Mutating a nanobody against a MerR family regulator

The target was a MerR family transcriptional regulator from an unclassified Amycolatopsis, possibly a single domain of it: MADLGNLDDQDYPAFTTGQAAKMLGVQEAFLRSLDTANLVRPHRSEGGHRRYSRRQLTLVVRLREQLDDGHTLAAAARIIGLQDQLTDTQNQLADAENTITDLRAQLDQR

The starting binder was a nanobody of 121 residues: QVQLVETGGGSVQAGDSLTLSCAASERNVKIFRMGWYRQVPGKEREPVAALFVNVDLENYADSVEGRFTISRDNAKNTMYLRMSSLKPEDTAVYYCAADTLSLTKDPWNYWGQGTQVTVSS

Structure prediction before any mutation:
Amino acid sequence: MADLGNLDDQDYPAFTTGQAAKMLGVQEAFLRSLDTANLVRPHRSEGGHRRYSRRQLTLVVRLREQLDDGHTLAAAARIIGLQDQLTDTQNQLADAENTITDLRAQLDQR
Amino acid sequence: QVQLVETGGGSVQAGDSLTLSCAASERNVKIFRMGWYRQVPGKEREPVAALFVNVDLENYADSVEGRFTISRDNAKNTMYLRMSSLKPEDTAVYYCAADTLSLTKDPWNYWGQGTQVTVSS
Repeated sequence: MADLGNLDDQDYPAFTTGQAAKMLGVQEAFLRSLDTANLVRPHRSEGGHRRYSRRQLTLVVRLREQLDDGHTLAAAARIIGLQDQLTDTQNQLADAENTITDLRAQLDQR
Repeated sequence: QVQLVETGGGSVQAGDSLTLSCAASERNVKIFRMGWYRQVPGKEREPVAALFVNVDLENYADSVEGRFTISRDNAKNTMYLRMSSLKPEDTAVYYCAADTLSLTKDPWNYWGQGTQVTVSS
């Protein structure tokens, strides 16, 4: 399996479908349905086997949580996309606010 | 929220064995994997070993493979690092870490305070 260095790479495709299912507490059929829906598409090994990365497993968990809340799969995917956009926007706002604070401090110092 | 508490560090002689423990207490979050890191003063933390919860997957750094064994007692929610054939080069502060599949840049979201292991010639 992957060595310890690859475990720190969130995009390294380390996990088989069976391993992913067991670690996440989901059925393999569920993982396959996400692949078919183009929502979580694992990498393929040289032997043609599905390999999931840590980042992909995080996305599976996020999707399952939305489904457990009663959303359709399409709605779950949209909610996650909006959450990510919100986070990006909030980070941009924080950066802008820090710049304003720095500029105001400069004006007070003169 | 995850709290990790390491125990079992100490001073030993080269060739000795020592077992570290990491007791985990999580609330409202699931631990995906656990691991051991070590740090020598003036150097960056380096990975030692990791295991994934609920599957038989363990990984070891090349420098410790064959000498160290990582394991977990699910009932006690405690991870262990059994270290044998210790060398002076294994002297470091050993940290327990947990990965809860958060969205952060560093997948290891939670860290213990560390426990010192000193191996004398």

The site was mostly helical. The target offered nonpolar surface at Leu4, Leu7, Phe15, Met23 and Leu57, and polar groups at Asp8, Gln10, Arg54, Thr58 and Arg62. The nanobody met them with its three variable loops, CDR1 to CDR3, and part of its framework. Residues are numbered sequentially along each chain, without an antibody scheme.

All structures and binding outcomes here were computed, not measured. Each round made one mutation in the best binder so far, called the reference, and was judged against it.

Round 1 made S102P in CDR3, where the serine only grazed target Arg54 and Thr58. The variant's predicted engagement with the target faded sharply. No reliable bound structure emerged, but proline restricts the backbone and may have distorted the loop.

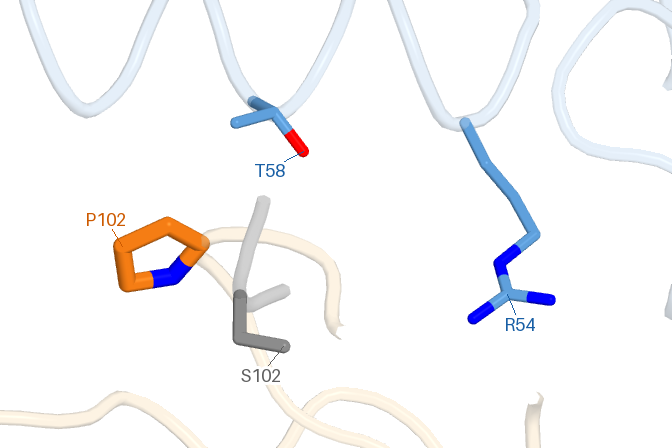
S102P beside target Arg54 and Thr58, with the old side chain gray, the new one orange and target residues blue. The close-ups each come from a single predicted structure, whose polar contacts are dashed; the text follows the consensus of the predictions, so the two can differ.

Round 2 made P107E, replacing a CDR3 proline that rested against target Arg54. Predicted affinity sank below that of the reference. The variant could not be placed with confidence. Although glutamate can pair with arginine, the proline's shape perhaps mattered more.

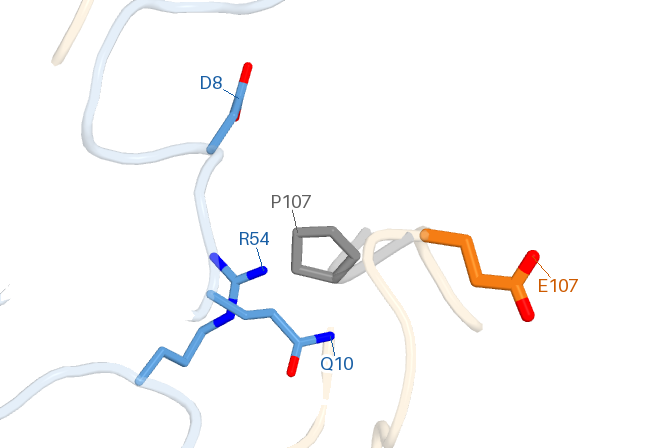
P107E with target Asp8, Gln10 and Arg54.

Round 3 tested F32L in CDR1, where the aromatic ring lay against target Phe15, Met23 and Leu57. Modelled binding went down. There was no dependable structure to inspect, though the smaller leucine plausibly covered this nonpolar patch less fully.

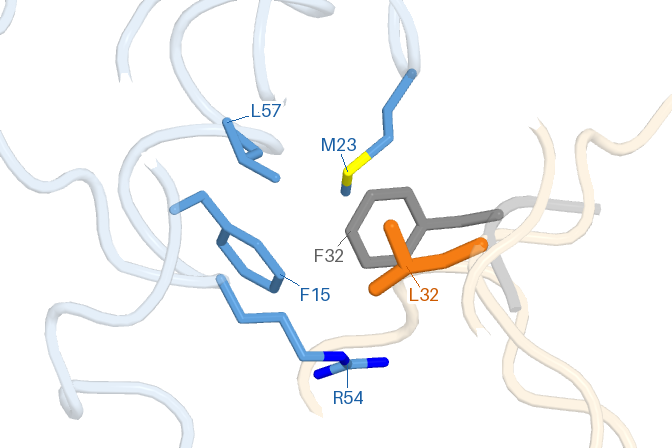
F32L with target Phe15, Met23, Arg54 and Leu57.

Round 4 made N59H in CDR2. The asparagine hydrogen-bonded to the backbone of target Ala2 and touched Leu4 and Leu7. The variant was predicted to bind about as well, and was not kept. Histidine retained both leucine contacts without the hydrogen bond, while binder Lys105 and Pro107 lost their links to target Gln10 and Arg54, respectively. The Ala2 bond therefore seemed dispensable.

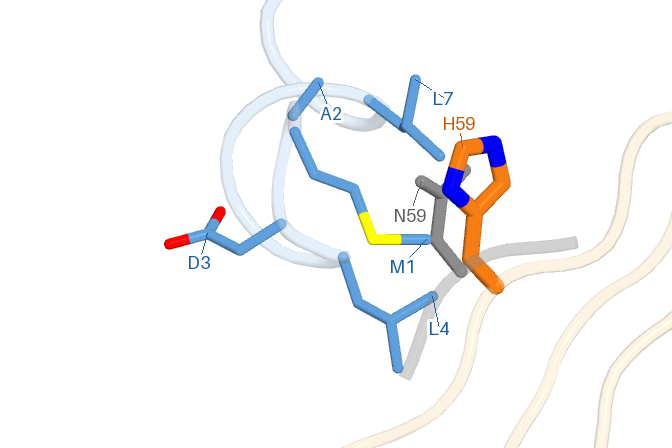
N59H with target Ala2, Leu4, Leu7 and their neighbors.

Round 5 made R33I in CDR1. The arginine hydrogen-bonded to the backbone of target Leu7, but also sat near the positive charge of target Arg54. The predicted outcome was a loss of affinity. Isoleucine leaned on Arg54, and binder Phe32 exchanged target Phe15 and Leu57 for Leu24. That rearrangement may have cost more than relief from charge repulsion returned.

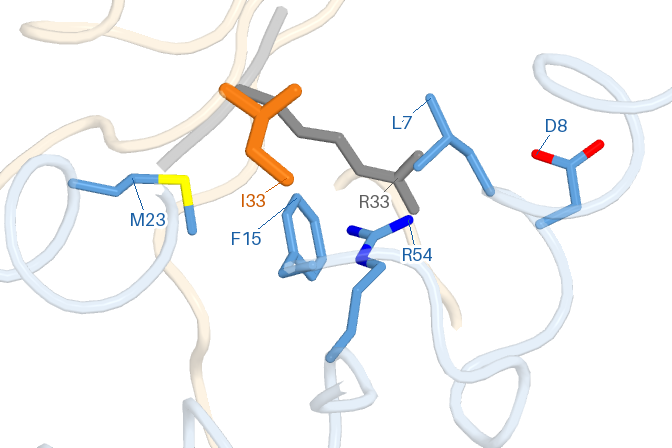
R33I with target Leu7, Asp8, Phe15, Met23 and Arg54.

Round 6 tried D99N, at a CDR3 aspartate that formed a salt bridge with target Arg54. The mutation was predicted to be highly detrimental to binding, and gave no trustworthy complex. Asparagine is nearly the same size but neutral, which suggested that the negative charge was important.

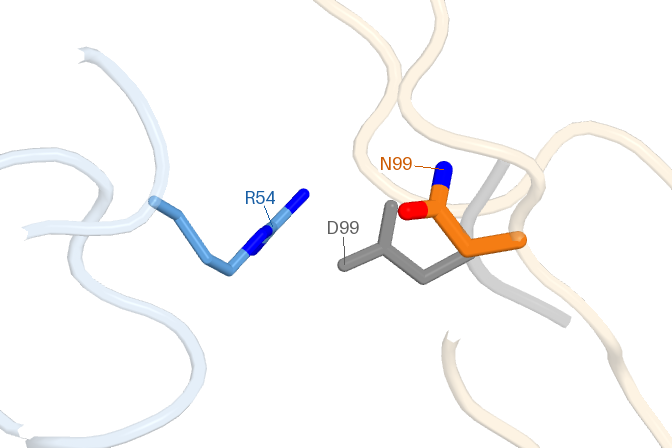
D99N with target Arg54.

Round 7 made R33P, again replacing the arginine bonded to the backbone of target Leu7. Predicted engagement weakened greatly, and the binding position was left uncertain. Proline could not supply that bond and may also have strained the binder's backbone beside Phe32.

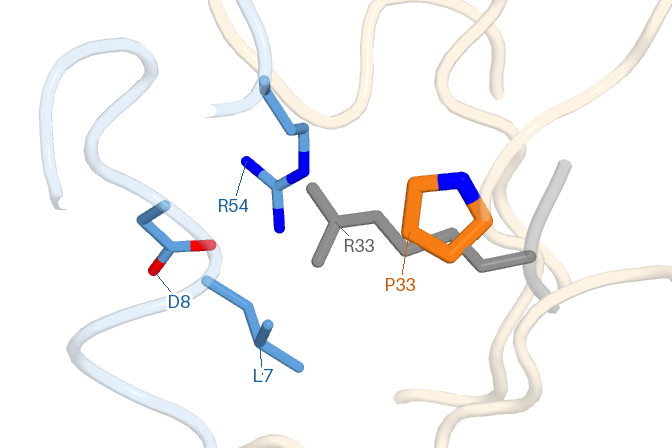
R33P with target Leu7, Asp8 and Arg54.

Round 8 made L103N in CDR3, where leucine lay against target Thr58 and Arg62. Predicted affinity rose, and this variant became the reference. Asparagine stayed against Arg62, while binder Phe52 lost contact with target Leu7. A polar amide may have suited these polar neighbors better than leucine, although no new hydrogen bond appeared to explain the gain.

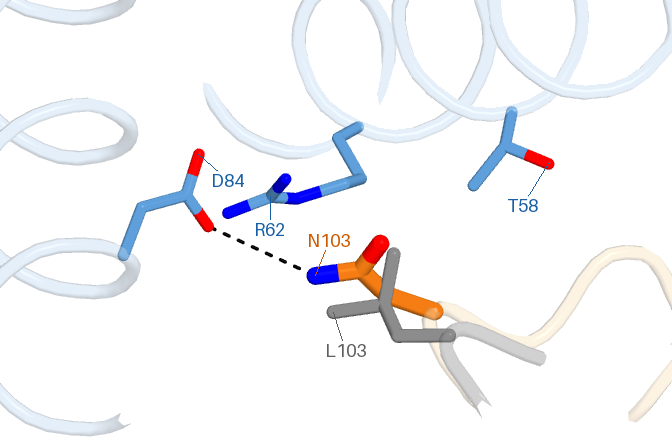
L103N with target Thr58, Arg62 and Asp84.

Round 9 tested V55I in CDR2, at a valine touching target Lys22 and Met23. Modelled binding held steady, so valine stayed. Isoleucine kept both contacts and also reached target Gln19. There was apparently room for an extra carbon, but little to gain from it.

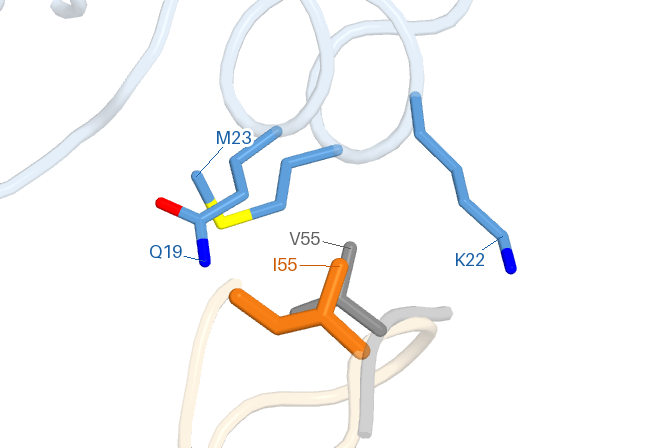
V55I with target Gln19, Lys22 and Met23.

Round 10 repeated S102P, now next to binder Asn103, with the serine still only brushing target Arg54 and Thr58. The variant was predicted to bind worse. This time proline settled against target Val61 and Arg62. Target Asp8 gained a salt bridge with binder Arg33 but lost its hydrogen bond with Tyr37, and binder Pro107 left target Arg54. Proline probably reshaped the loop at a cost the new contacts did not repay.

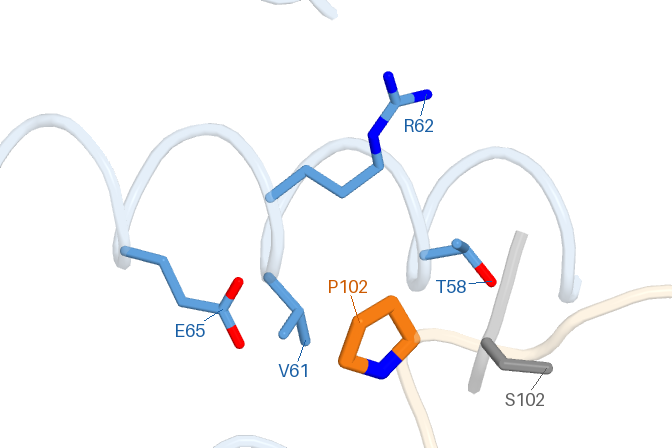
S102P with target Thr58, Val61, Arg62 and Glu65.

Round 11 made F52Y in CDR2, where the ring sat against target Phe15 and Met23. The prediction was a gain of affinity, and the variant became the reference, carrying both L103N and F52Y. Tyrosine kept the same partners. Binder Pro107 gained contact with target Gln10, and binder Trp108 took over from Arg33 in packing against target Leu7. The added hydroxyl had no evident bonding partner, so the benefit may have come from a subtle change in seating.

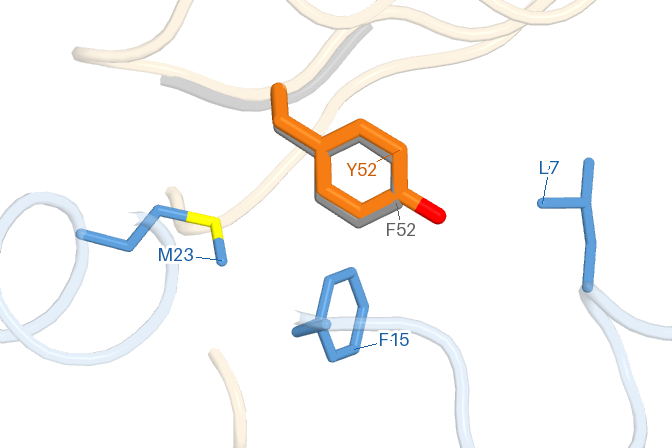
F52Y with target Leu7, Phe15 and Met23.

Round 12 made L57K at the binder's own Leu57, a CDR2 residue touching target Phe15. The mutation was predicted to be neutral for binding and was set aside. Lysine preserved that contact, presumably through its long carbon chain, and added a hydrogen bond to the backbone of target Ala14. Such bonds compete with water and can bring little net benefit.

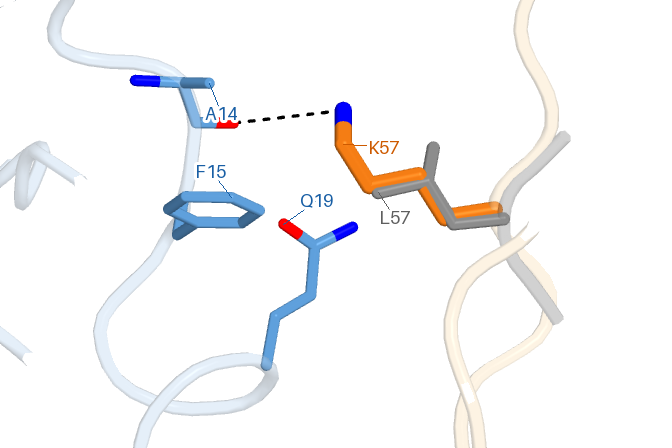
L57K with target Ala14, Phe15 and Gln19.

Round 13 tried S102T. In the current reference, the serine's backbone hydrogen-bonded to target Arg54. Predicted engagement faded. Threonine hardly met Arg54, and binder Asn103 took over the backbone bond while losing contact with target Arg62. As with proline, a bulkier and more constrained residue seemed to disturb this stretch of CDR3.

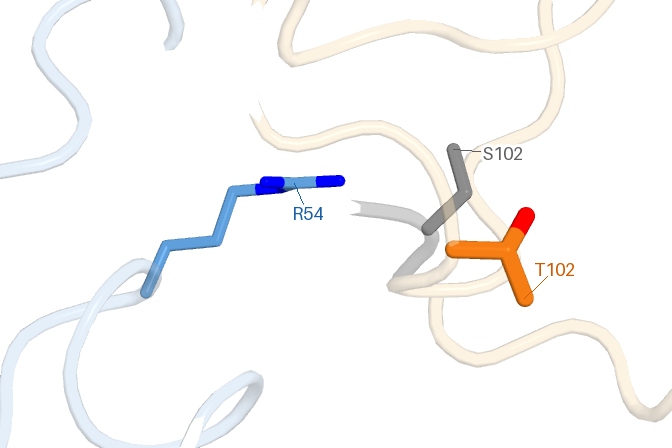
S102T with target Arg54.

Round 14 made R33V, at the arginine that still bonded to the backbone of target Leu7 and lay near Arg54. Predicted affinity stayed level with the reference, which was retained. Valine touched Arg54 and the binder shifted: its Phe32 traded target Phe15 and Leu57 for Leu24 and Val61, and its Pro47 moved from target Leu4 to Leu7. Arginine thus appeared replaceable, perhaps when a new seating compensated. Isoleucine had been tested in an earlier reference, so the two were not directly comparable.

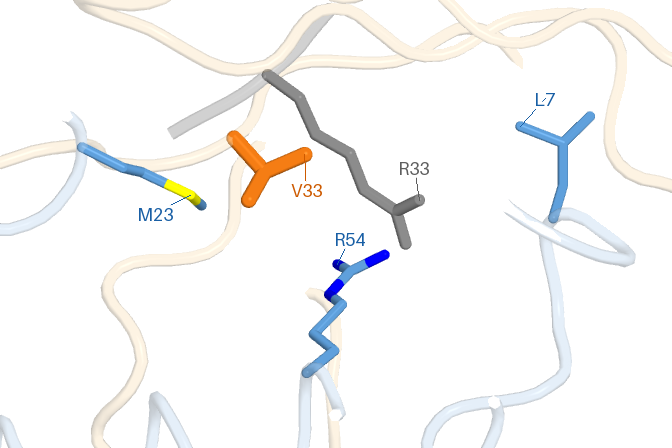
R33V with target Leu7, Met23 and Arg54.

Round 15 made T104L in CDR3, where the threonine's backbone hydrogen-bonded to target Gln10. Modelled binding dropped steeply. Leucine kept that bond and added contacts with target Arg55 and Thr58. However, binder Ser102 and Lys105 lost their backbone bonds to target Arg54 and Gln10, and binder Asn103 left target Arg62 to bond with Arg54. Accommodating leucine probably upset the loop's polar network.

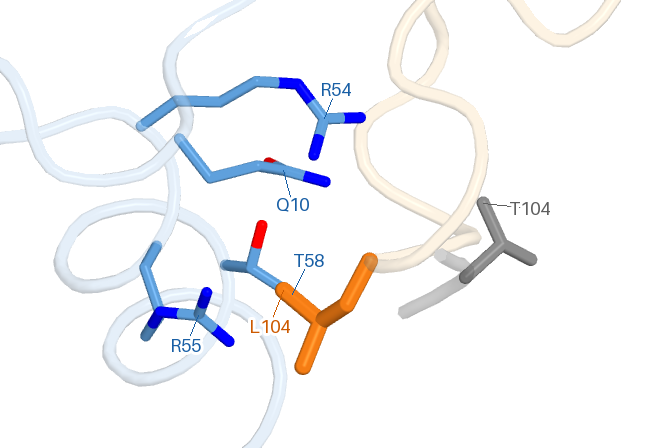
T104L with target Gln10, Arg54, Arg55 and Thr58.

Round 16 tested D106T, at a CDR3 aspartate that only skimmed target Gln10. The variant was predicted to bind about the same, and was not carried forward. Threonine was just as peripheral, suggesting that neither side chain contributed much.

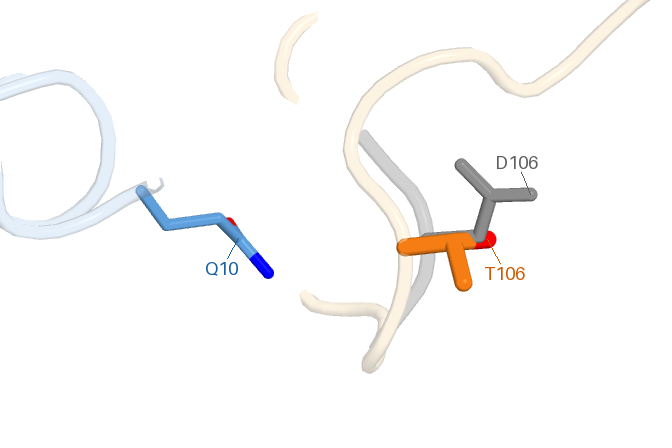
D106T with target Gln10.

Round 17 made D99S, replacing the aspartate that both pressed against target Arg54 and formed a salt bridge with it. The predicted outcome was a large loss of affinity. Serine found no stable partner. Despite some new contacts elsewhere, binder Phe32 left target Phe15 and Leu57, and binder Tyr37 lost its bond to target Asp8. Together with D99N, this implied that the salt bridge helped position the wider interface.

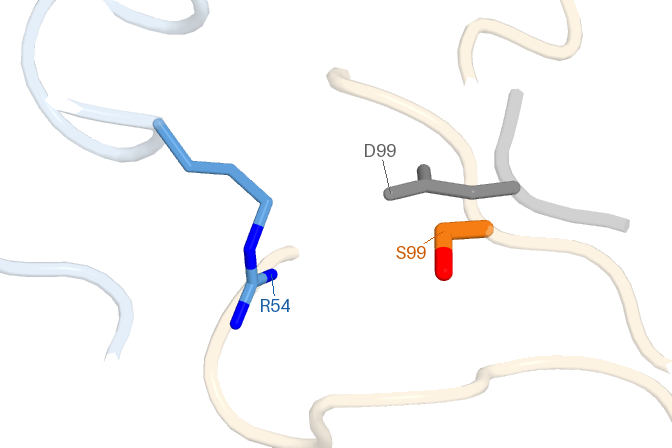
D99S with target Arg54.

Round 18 made P107T. By now the proline touched target Asp8, Gln10 and Arg54, and its backbone hydrogen-bonded to that arginine. The mutation was predicted to be strongly detrimental to binding. Threonine made no lasting contact, binder Asp99 lost its packing against Arg54, and binder Phe32 slipped off target Phe15 and Leu57. Since glutamate had also fared poorly, the rigid ring likely both shaped CDR3 and fitted this surface.

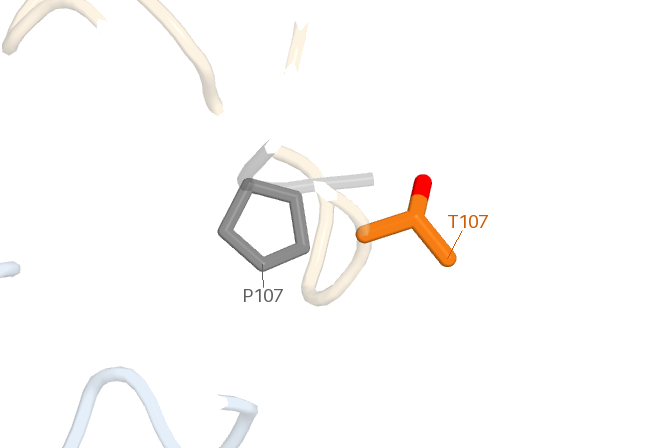
P107T with the old binder overlaid on the new pose and no target residue near enough to draw.

Round 19 tried V55R, at the valine lying against target Lys22 and Met23. Predicted engagement weakened. Arginine touched target Gln19 and Met23 but brought a positive charge close to Lys22, and binder Leu57 lost contact with target Phe15. Because neutral isoleucine had been tolerated, repulsion was a plausible cause, perhaps along with arginine's length.

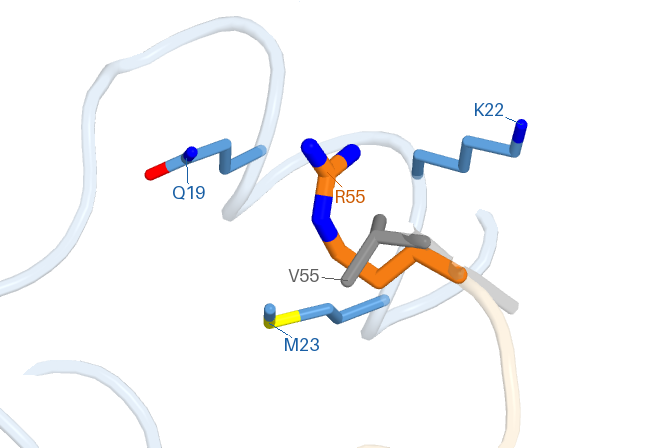
V55R with target Gln19, Lys22 and Met23.

The best design overall carried L103N and F52Y: QVQLVETGGGSVQAGDSLTLSCAASERNVKIFRMGWYRQVPGKEREPVAALYVNVDLENYADSVEGRFTISRDNAKNTMYLRMSSLKPEDTAVYYCAADTLSNTKDPWNYWGQGTQVTVSS

It was predicted to bind far better than the starting nanobody, although confidence in its modelled interface was moderate.

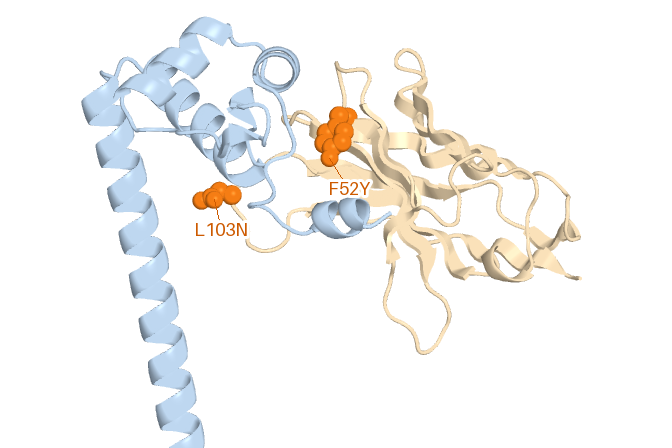
The final complex, with the target pale blue, the binder pale orange and the side chains changed by F52Y and L103N as orange spheres.

Taken together, the predictions favored a binder organized around target Arg54. That meant a negative charge at binder position 99, a small serine at 102 and a proline at 107, with the backbone of binder Thr104 and Lys105 bonding to target Gln10. At binder position 103, polar asparagine was preferred to leucine, and in the final model it touched both target Thr58 and Arg62.

Against target Phe15 and Met23, the predictions favored aromatic rings, namely binder Phe32 and Tyr52, with an uncharged valine or isoleucine at 55. Binder Tyr37 and Trp108 hydrogen-bonded to target Asp8, though neither was varied. Binder positions 57, 59 and 106 each tolerated the one substitution tried, while 33 accepted valine but fared worse with isoleucine or proline.

The changes to avoid, by these predictions, were neutralizing binder Asp99, replacing Pro107, shrinking Phe32 to leucine, putting proline or threonine at 102 or leucine at 104, and bringing a positive charge up to target Lys22. A new contact tended not to pay when it displaced established ones nearby.